# A helical minibinder against UreE

The target was the urease accessory protein UreE from an unclassified Planococcus, and the sequence used may represent one domain of it.

Target sequence: MIIEKVVTNIEEMDKTEIGKRHIEKVYLESAYLVKRIQRVKTDHGNELGIRLKEARDLVAGDVLFMDDKNMIVIDVLSDDLIVISPRSINEMGNIAHQLGNRHLPAQFEGDDMLVQYDYLVEELLQEMGIPFKREDRKVKKAFRHIGHSHE

Starting minibinder, 68 residues: VSAEAPKRALAELARKHGLDYEKVTPRDLAARYRAARRAGDPETRRDFKIILYQFADLHGLSVKRILQ

Computed backbone of the complex, before any changes:
């Protein structure tokens, strides 16, 4: 089976509609969310080809297939993250500039900055005295490098 | 519609790695997960991500609490 488009996202679905269907999962590392052309295997052992026609990334909860009884959904595997919780806009600006200068991809959730675990980043944050914690978390979107995908 | 199918799948995946999911404590699972993250091959790391989150869901536990 070849998947050429995403049907919907599970977060846009009514709970009743989800509950009517058996859920088959495609487990993906977050780095694979940018791969619009890939072969994947579901948790039921079914092989799928993904070949998206639209220029978009996959996101967590994307529904690849749906009929009356079944749906196939992307379940993003967790990342080992540093969750940075700056205490002010100025502190956020300082750390975002430092990590951006090192070409580290980042995501933002509320007042938190998320980066993948890196020992040197942990040491920098300790030296700067910026609040952070190390946490396993499922992200919704891939981490994208600014310096390579720019333009 | 049986609750046994998810347990069976988790049990099989855990057994692949020498784990009995019915006997493993959250503390022991956390230790195994961290060891896999630190030194496991890519498949082992991937499997333990699945095991951890399914174990937590099946037992009504928080992954954050298990990994503390």
């Amino acid at each position: 089976m070849i998947i050429e488009k995403v049907v919907t996202n599970i977060e846009e679905m009514d709970k009743t509609e989800i509950g009517k269907r058996h859920i088959e999962k495609v487990y993906l590392e977050s780095a694979y969310l940018v791969k619009r052309i890939q072969r994947v295997k579901t948790d039921h052992g079914n092989e799928l080809g993904i070949r998206l026609k639209e220029a978009r990334d996959l996101v967590a909860g994307d529904v690849l297939f749906m009929d009356d009884k079944n749906m196939i959904v992307i379940d993003v595997l967790s990342d080992d993250l540093i969750v940075i919780s700056p205490r002010s806009i100025n502190e956020m600006g300082n750390i975002a500039h430092q990590l951006g200068n090192r070409h580290l991809p980042a995501q933002f959730e509320g007042d938190d900055m998320l980066v993948q675990y890196d020992y040197l980043v942990e040491e920098l944050l300790q030296e700067m005295g910026i609040p952070f914690k190390r946490e396993d978390r499922k992200v919704k979107k891939a981490f994208r490098h600014i310096g390579h995908s720019h333009e | 519609v049986s609750a046994e199918a998810p347990k069976r799948a988790l049990a099989e995946l855990a057994r692949k790695h020498g784990l009995d999911y019915e006997k493993v404590t959250p503390r022991d699972l956390a230790a195994r997960y961290r060891a896999a993250r630190r030194a496991g091959d890519p498949e082992t790391r991937r499997d333990f991500k699945i095991i951890l989150y399914q174990f937590a869901d099946l037992h009504g536990l928080s992954v954050k609490r298990i990994l503390q």

The site on UreE spanned strands and loops. Tyr27 and Leu77 offered nonpolar surface, Asp43 and His44 lay in a loop, and Glu29, Asp80, Glu135 and Asp136 supplied negative charge. In the starting binder, helix 3 lay against target Tyr27 and Leu77, while helices 2 and 4 reached acidic residues.

All structures and outcomes here were computed, with no binding measurements behind them. A script chose the substitutions, and each variant was compared with the baseline, the best design up to that point.

## Helices 2 and 3 at target Tyr27, Leu77 and the acidic residues

The Q54M variant was predicted to bind more strongly than the starting design. Binder Gln54, in helix 3, had hydrogen-bonded to target Tyr27, whereas methionine rested against both Tyr27 and Asp43. A flexible nonpolar chain may have suited the aromatic ring better than an amide did. Elsewhere, binder Ala9 met target His44, binder Arg46 moved from target Leu77 and the Tyr27 backbone to Glu29, and binder Tyr33 eased away from target Asp136. This variant became the baseline.

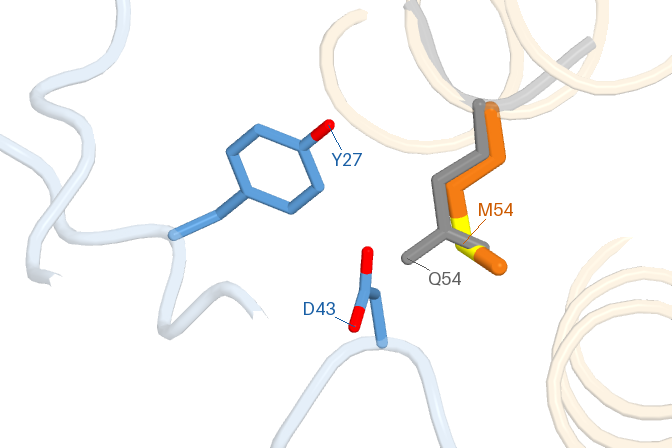
Q54M beside target Tyr27 and Asp43, with the old binder overlaid on the new pose, the old side chain in gray, the new one in orange and target residues in blue. Only one of the repeated predictions is pictured each time, with dashes for its possible hydrogen bonds; the text goes by what most predictions agree on, which may be fewer bonds.

For R37Q, R46F and I50L together, the computed verdict was a loss. Binder Arg37, in helix 2, had formed salt bridges with target Asp80 and Asp136, and glutamine found no lasting partner. The binder also sat differently: in helix 3, position 46 traded target Glu29 for Lys41 and Gly45, and position 50 traded Tyr27 and Leu77 for Asp43. No single substitution could be blamed, and none was kept.

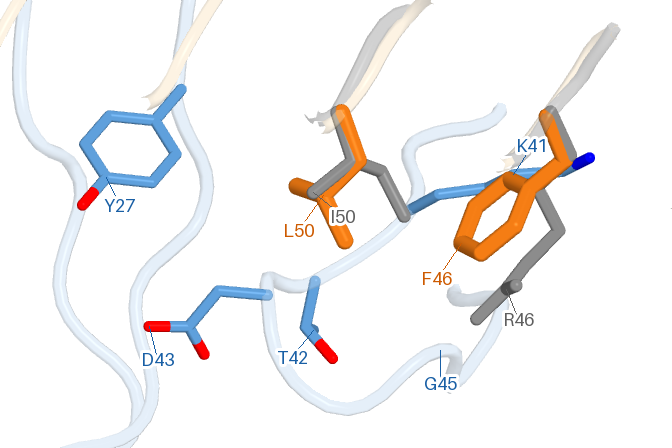
I50L and R46F with target Tyr27, Lys41, Thr42, Asp43 and Gly45, the old binder overlaid on the new pose.

R46Y alone sent predicted binding sharply downward. Tyrosine kept the arginine's contact with target Glu29 and added Leu77, while binder Ala9 lost target His44. Removing a positive charge near a glutamate may have cost something, but these contacts did not explain so large a drop.

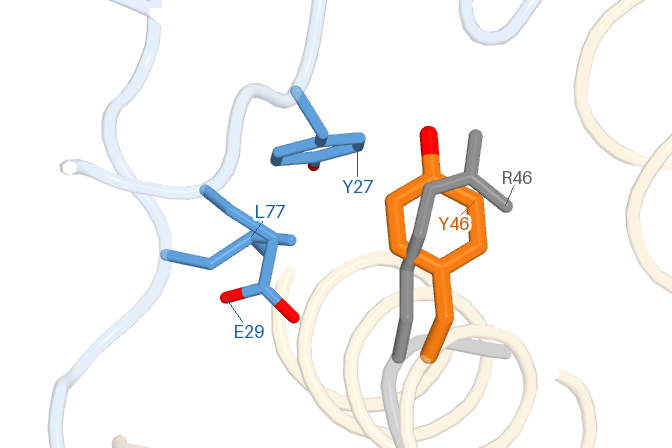
R46Y with target Tyr27, Glu29 and Leu77.

With R37N, the modelled binder held the target less firmly. The salt bridges to target Asp80 and Asp136 disappeared, and the shorter, neutral asparagine only grazed Asp136. Arginine's reach and charge were apparently worth more than any repulsion from nearby target Arg134.

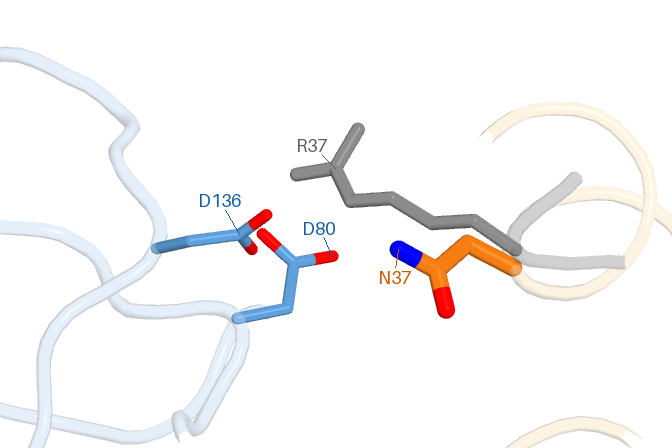
R37N with target Asp80 and Asp136.

For the Y53G variant, predicted binding strength shrank greatly. Binder Tyr53, in helix 3, had lain against target Tyr27, Leu77 and Lys138, and glycine maintained none of this. Binder Tyr33 regained target Asp136, but binder Ala9 lost target His44, and binder Asp57 approached the like charge of target Asp75. Removing the ring probably left a hollow in the interface, and glycine may also have loosened the helix.

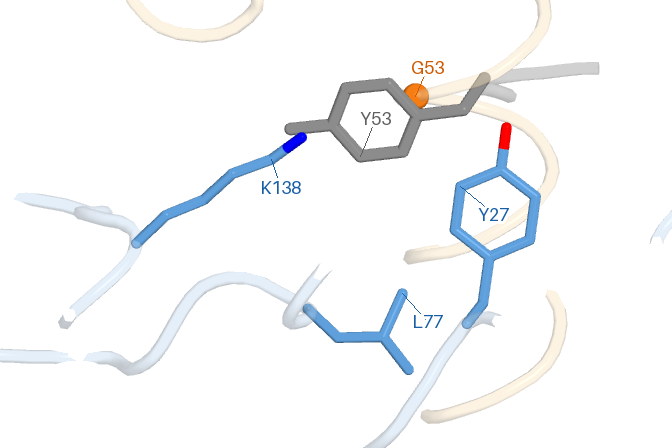
Y53G with target Tyr27, Leu77 and Lys138.

## Helices 1 and 3, from the target's His44 loop to Ser78

The A5T variant appeared, by prediction, to bind less strongly than the baseline. Alanine and threonine at this helix 1 position both touched target His44, so the contacts offered no explanation. Threonine's lower preference for helices was one possible cause.

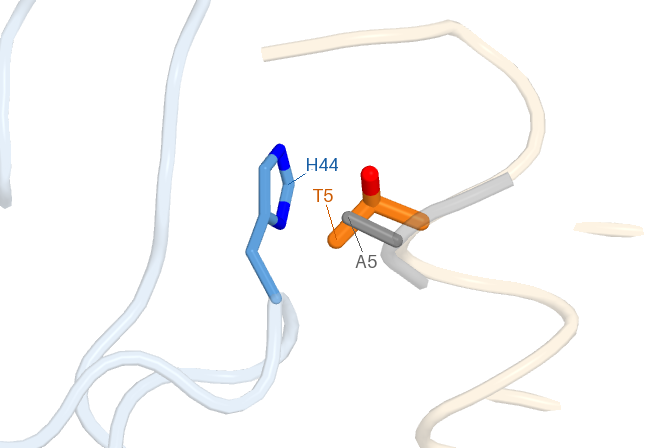
A5T with target His44.

The computed verdict on P6D with I50A was a heavy loss. Binder Pro6, in helix 1, had rested on target His44, and binder Ile50 on target Tyr27 and Leu77. The variant could not be placed reliably, so its contacts were unknown. Either a smaller nonpolar side chain at position 50 or a new negative charge near target Asp43 could have contributed.

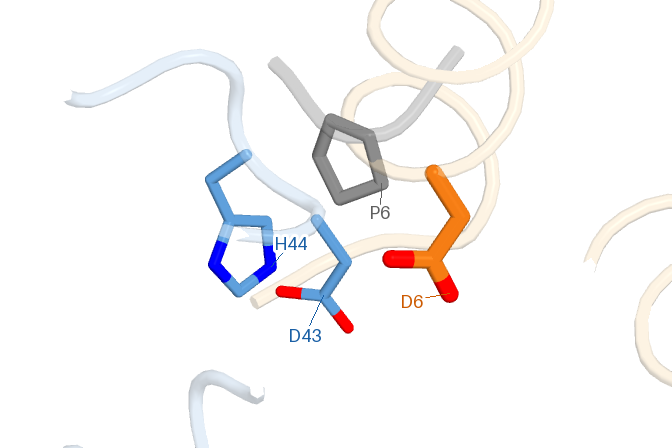
P6D with target Asp43 and His44.

R46M moved predicted binding downward. Methionine lay against target Glu29 as arginine had, which suggested that the positive charge was useful in this baseline. That reading also fitted the earlier loss with tyrosine.

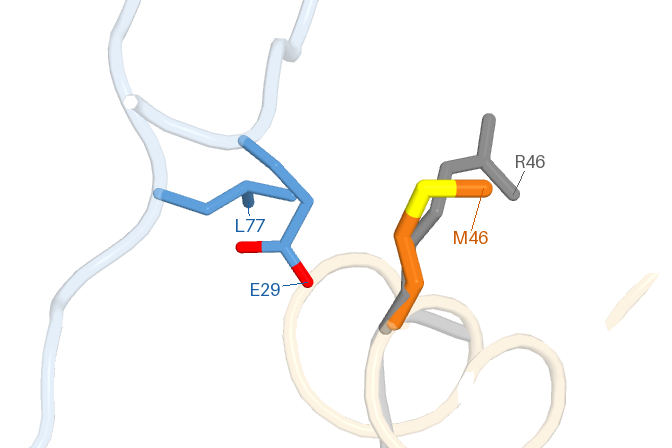
R46M with target Glu29 and Leu77.

With K49R and M54L, the binder was expected to hold the target far less firmly. Binder Lys49, in helix 3, had formed a salt bridge with target Glu29, touched Leu77 and hydrogen-bonded to the Ser78 backbone. Binder Met54 had spanned target Tyr27 and Asp43. Both substitutions preserved chemical class, yet no dependable pose emerged. Side-chain shape probably mattered at one or both positions.

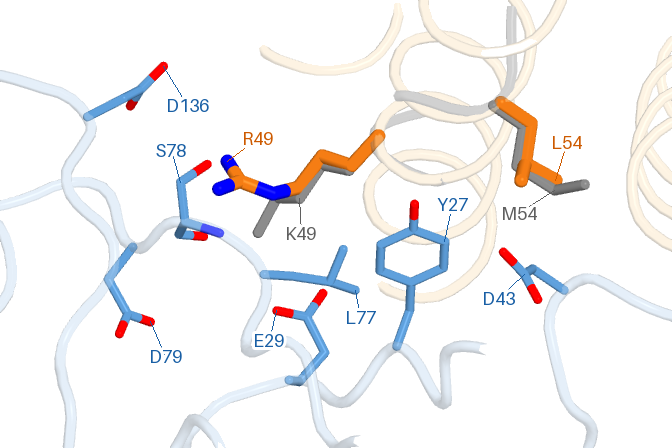
K49R and M54L overlaid on the earlier design's pose, among target residues including Tyr27, Glu29, Asp43, Leu77 and Ser78.

For the variant carrying A5L and M54F, computed binding strength fell steeply. Again the binder's placement was uncertain. Both substitutions added bulk, one where binder Ala5 had met target His44 and the other where binder Met54 had met target Tyr27 and Asp43. Crowding was plausible, but could not be assigned to either site.

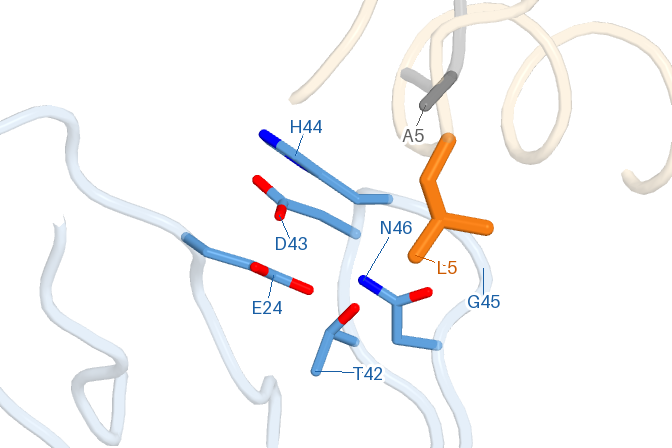
A5L overlaid on the earlier design's pose, with target Glu24 and the stretch from Thr42 to Asn46.

The A9V variant was predicted to bind more strongly than the baseline. In helix 1, binder Ala9 had reached only target His44, while valine reached Asp43 as well. Its extra methyl groups probably filled a little space against the loop. A9V joined Q54M in the baseline.

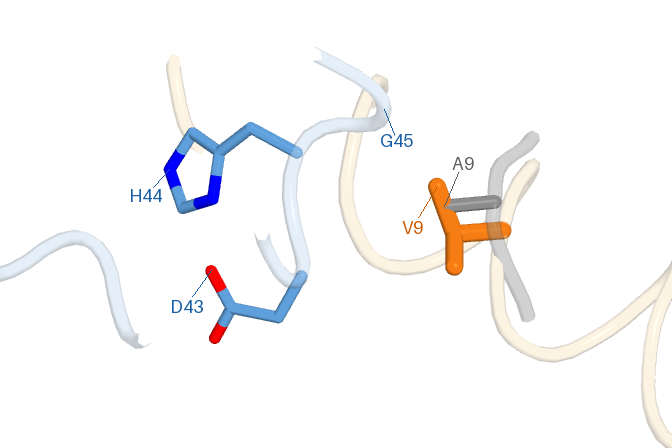
A9V with target Asp43, His44 and Gly45.

For R46Y paired with Y53H, the computed verdict was a gain. Binder Tyr53 had been touching target Tyr27 and Lys138. Histidine instead nestled against Tyr27, Leu77 and Ser78, and hydrogen-bonded to both the side chain and backbone of Ser78. Binder Tyr46 kept target Glu29 and added Leu77. Binder Arg37 and Lys49 also settled against target Asp80 and Glu29, respectively, and binder Asp57 gained a hydrogen bond to target Tyr27.

Since R46Y alone had fared badly, histidine's compact, polar ring was a tempting explanation. However, Y53H was never tried alone, and the baseline had since acquired A9V, so the gain belonged to the pair. Both were carried forward.

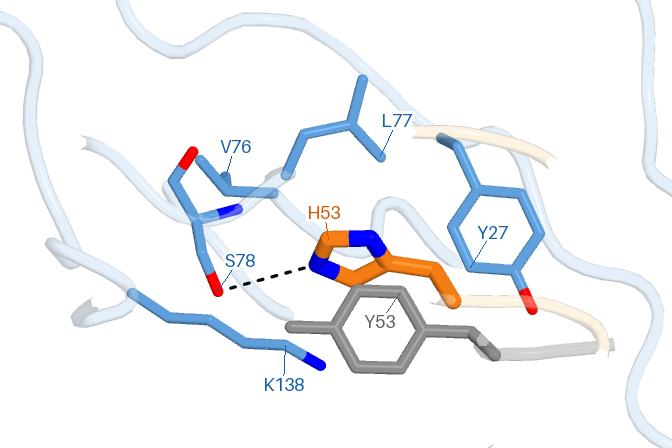
Y53H with target Tyr27, Val76, Leu77, Ser78 and Lys138.

## Across the site: target His44, Glu29 and Asp136

P6Y, K49L and L67F together drove predicted binding far downward. Binder Tyr6 did not keep proline's contact with target His44. Binder Leu49 still touched target Leu77, but could form neither the Glu29 salt bridge nor the hydrogen bond to the Ser78 backbone. In helix 4, binder Phe67 retained target Asp136 and added Ser78. Binder Ala5 and Val9 also lost target His44, and binder Met54 lost target Asp43, so the cost may have come from several places.

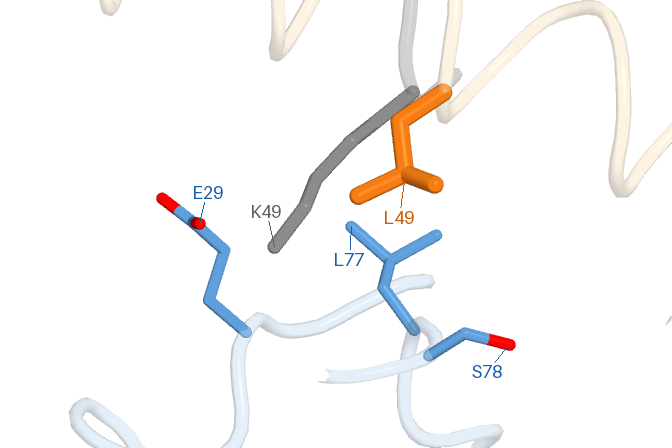
K49L with target Glu29, Leu77 and Ser78.

With P6Y alone, the modelled binder held the target less firmly. Binder positions 5, 6 and 9 again all lost target His44, and binder His53 lost its hydrogen bond to the target's Ser78 side chain. A new hydrogen bond from the binder's Val1 backbone to target Asp43, and closer contact between binder Lys64 and target Glu135, did not compensate. Compact proline probably helped seat helix 1 on the loop. The drop was milder than in the preceding variant, suggesting that K49L, L67F or both had added to that loss.

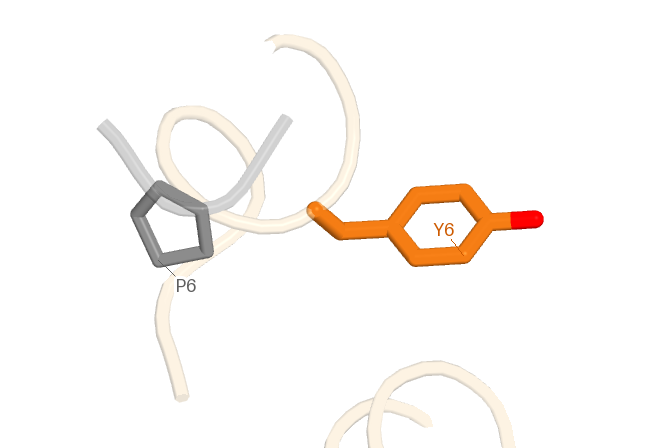
P6Y with the old binder overlaid on the new pose and no target residue near enough to draw.

For the variant with Y33P and D57P, predicted binding strength shrank drastically. Binder Tyr33, in helix 2, had only brushed target Asp136. Binder Asp57, in helix 3, had formed a salt bridge with target Lys25 and a hydrogen bond with Tyr27. Neither proline made a lasting contact. Binder Arg37 also fitted less closely against target Asp80, and binder His53 lost its bond to the target's Ser78 side chain. Proline lacks the backbone NH needed within a helix, so distortion may have compounded the missing polar contacts.

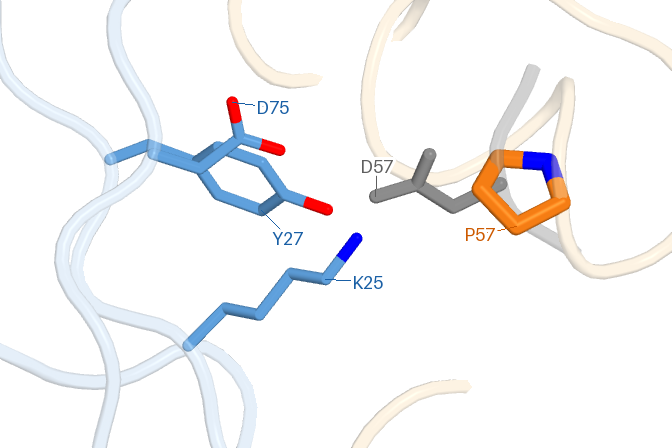
D57P with target Lys25, Tyr27 and Asp75.

The variant combining Y33F, K49H and L67M was predicted to bind more strongly than the baseline. Binder His49 replaced lysine's salt bridge to target Glu29 with a hydrogen bond, kept the Leu77 and Ser78 backbone contacts, and added a hydrogen bond to the Ser78 side chain. Binder Phe33 still only skimmed target Asp136, and binder Met67 rested on it as leucine had. Binder His53 gained target Lys138, while binder Tyr46 left target Glu29. Richer hydrogen bonding at position 49 was a possible cause, though no variant isolated it. All three substitutions entered the baseline.

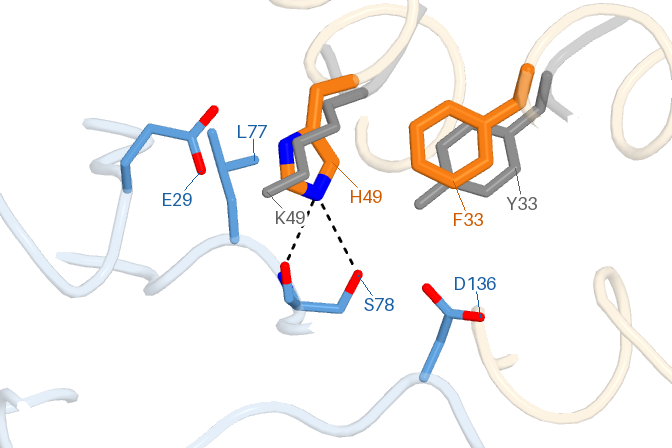
K49H and Y33F with target Glu29, Leu77, Ser78 and Asp136.

The computed verdict on the reversion V9A was a loss. Valine had leaned on target Asp43 and His44, whereas alanine scarcely reached Asp43. This mirrored the earlier A9V result and supported the idea that the larger side chain fitted the loop better. Binder Val9 stayed.

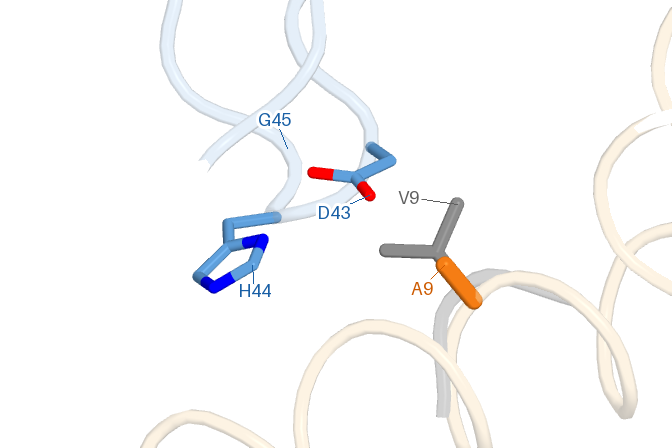
V9A with target Asp43, His44 and Gly45.

I50V with M67G took predicted binding downward. The shorter binder Val50 kept target Tyr27 but lost Leu77, and binder Gly67 had no side chain to lay against target Asp136. Binder Tyr46 picked up target Leu77 and a hydrogen bond to the Tyr27 backbone, and binder His49 drew closer to target Glu29. These additions apparently did not offset the trimming, and neither substitution was kept.

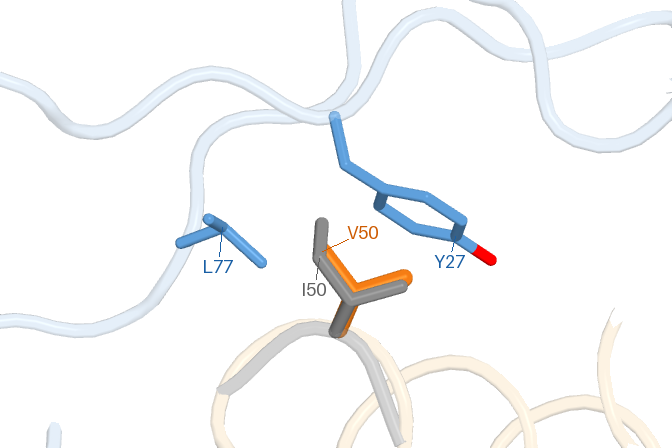
I50V with target Tyr27 and Leu77.

## The whole interface

The best design was the one produced by Y33F, K49H and L67M, which also carried A9V, R46Y, Y53H and Q54M. It was predicted to bind far better than the starting design, and its interface was modelled with confidence.

Final sequence: VSAEAPKRVLAELARKHGLDYEKVTPRDLAARFRAARRAGDPETRYDFHIILHMFADLHGLSVKRIMQ

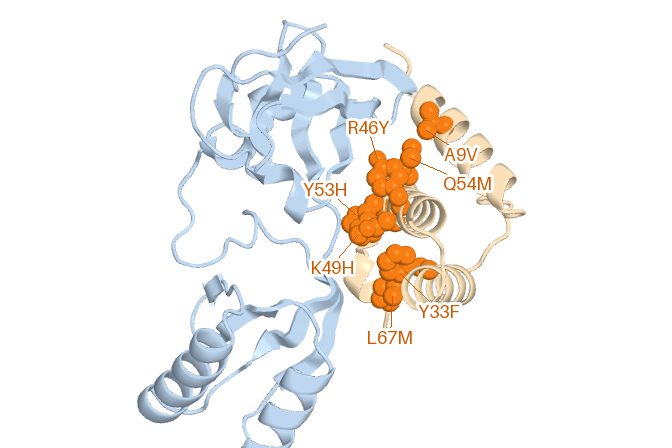
The whole final complex, with the target in pale blue, the binder in pale orange and side chains that differ from the start as orange spheres.

On helix 3, the predictions favored nonpolar cover for target Tyr27 and Leu77, bordered by polar contacts. Binder Ile50 touched both residues, and flexible Met54 linked target Tyr27 with Asp43. Binder His49 and His53 each combined contact with target Leu77 with hydrogen bonds to Ser78, although both arrived alongside other substitutions. Binder Asp57 paired with target Lys25 and Tyr27. Binder position 46 depended on context: arginine outperformed both single replacements, and the final tyrosine was not among the steady contacts.

At the target's His44 loop, the predictions favored compact side chains on helix 1, namely Ala5, Pro6 and valine over alanine at position 9. At the acidic residues they favored a long, positive binder Arg37 reaching target Asp80 and Asp136. Binder Lys64, never varied, paired with target Glu135, and leucine or methionine at binder position 67 rested on target Asp136.

The predictions disfavored a short, neutral residue at binder position 37, glycine at 53, threonine at 5 and tyrosine at 6. With less certainty, because the substitutions came in groups, they also argued against trimming positions 50 and 67, replacing Met54 with leucine or phenylalanine, removing hydrogen bonding at 49, and putting proline within helices 2 and 3.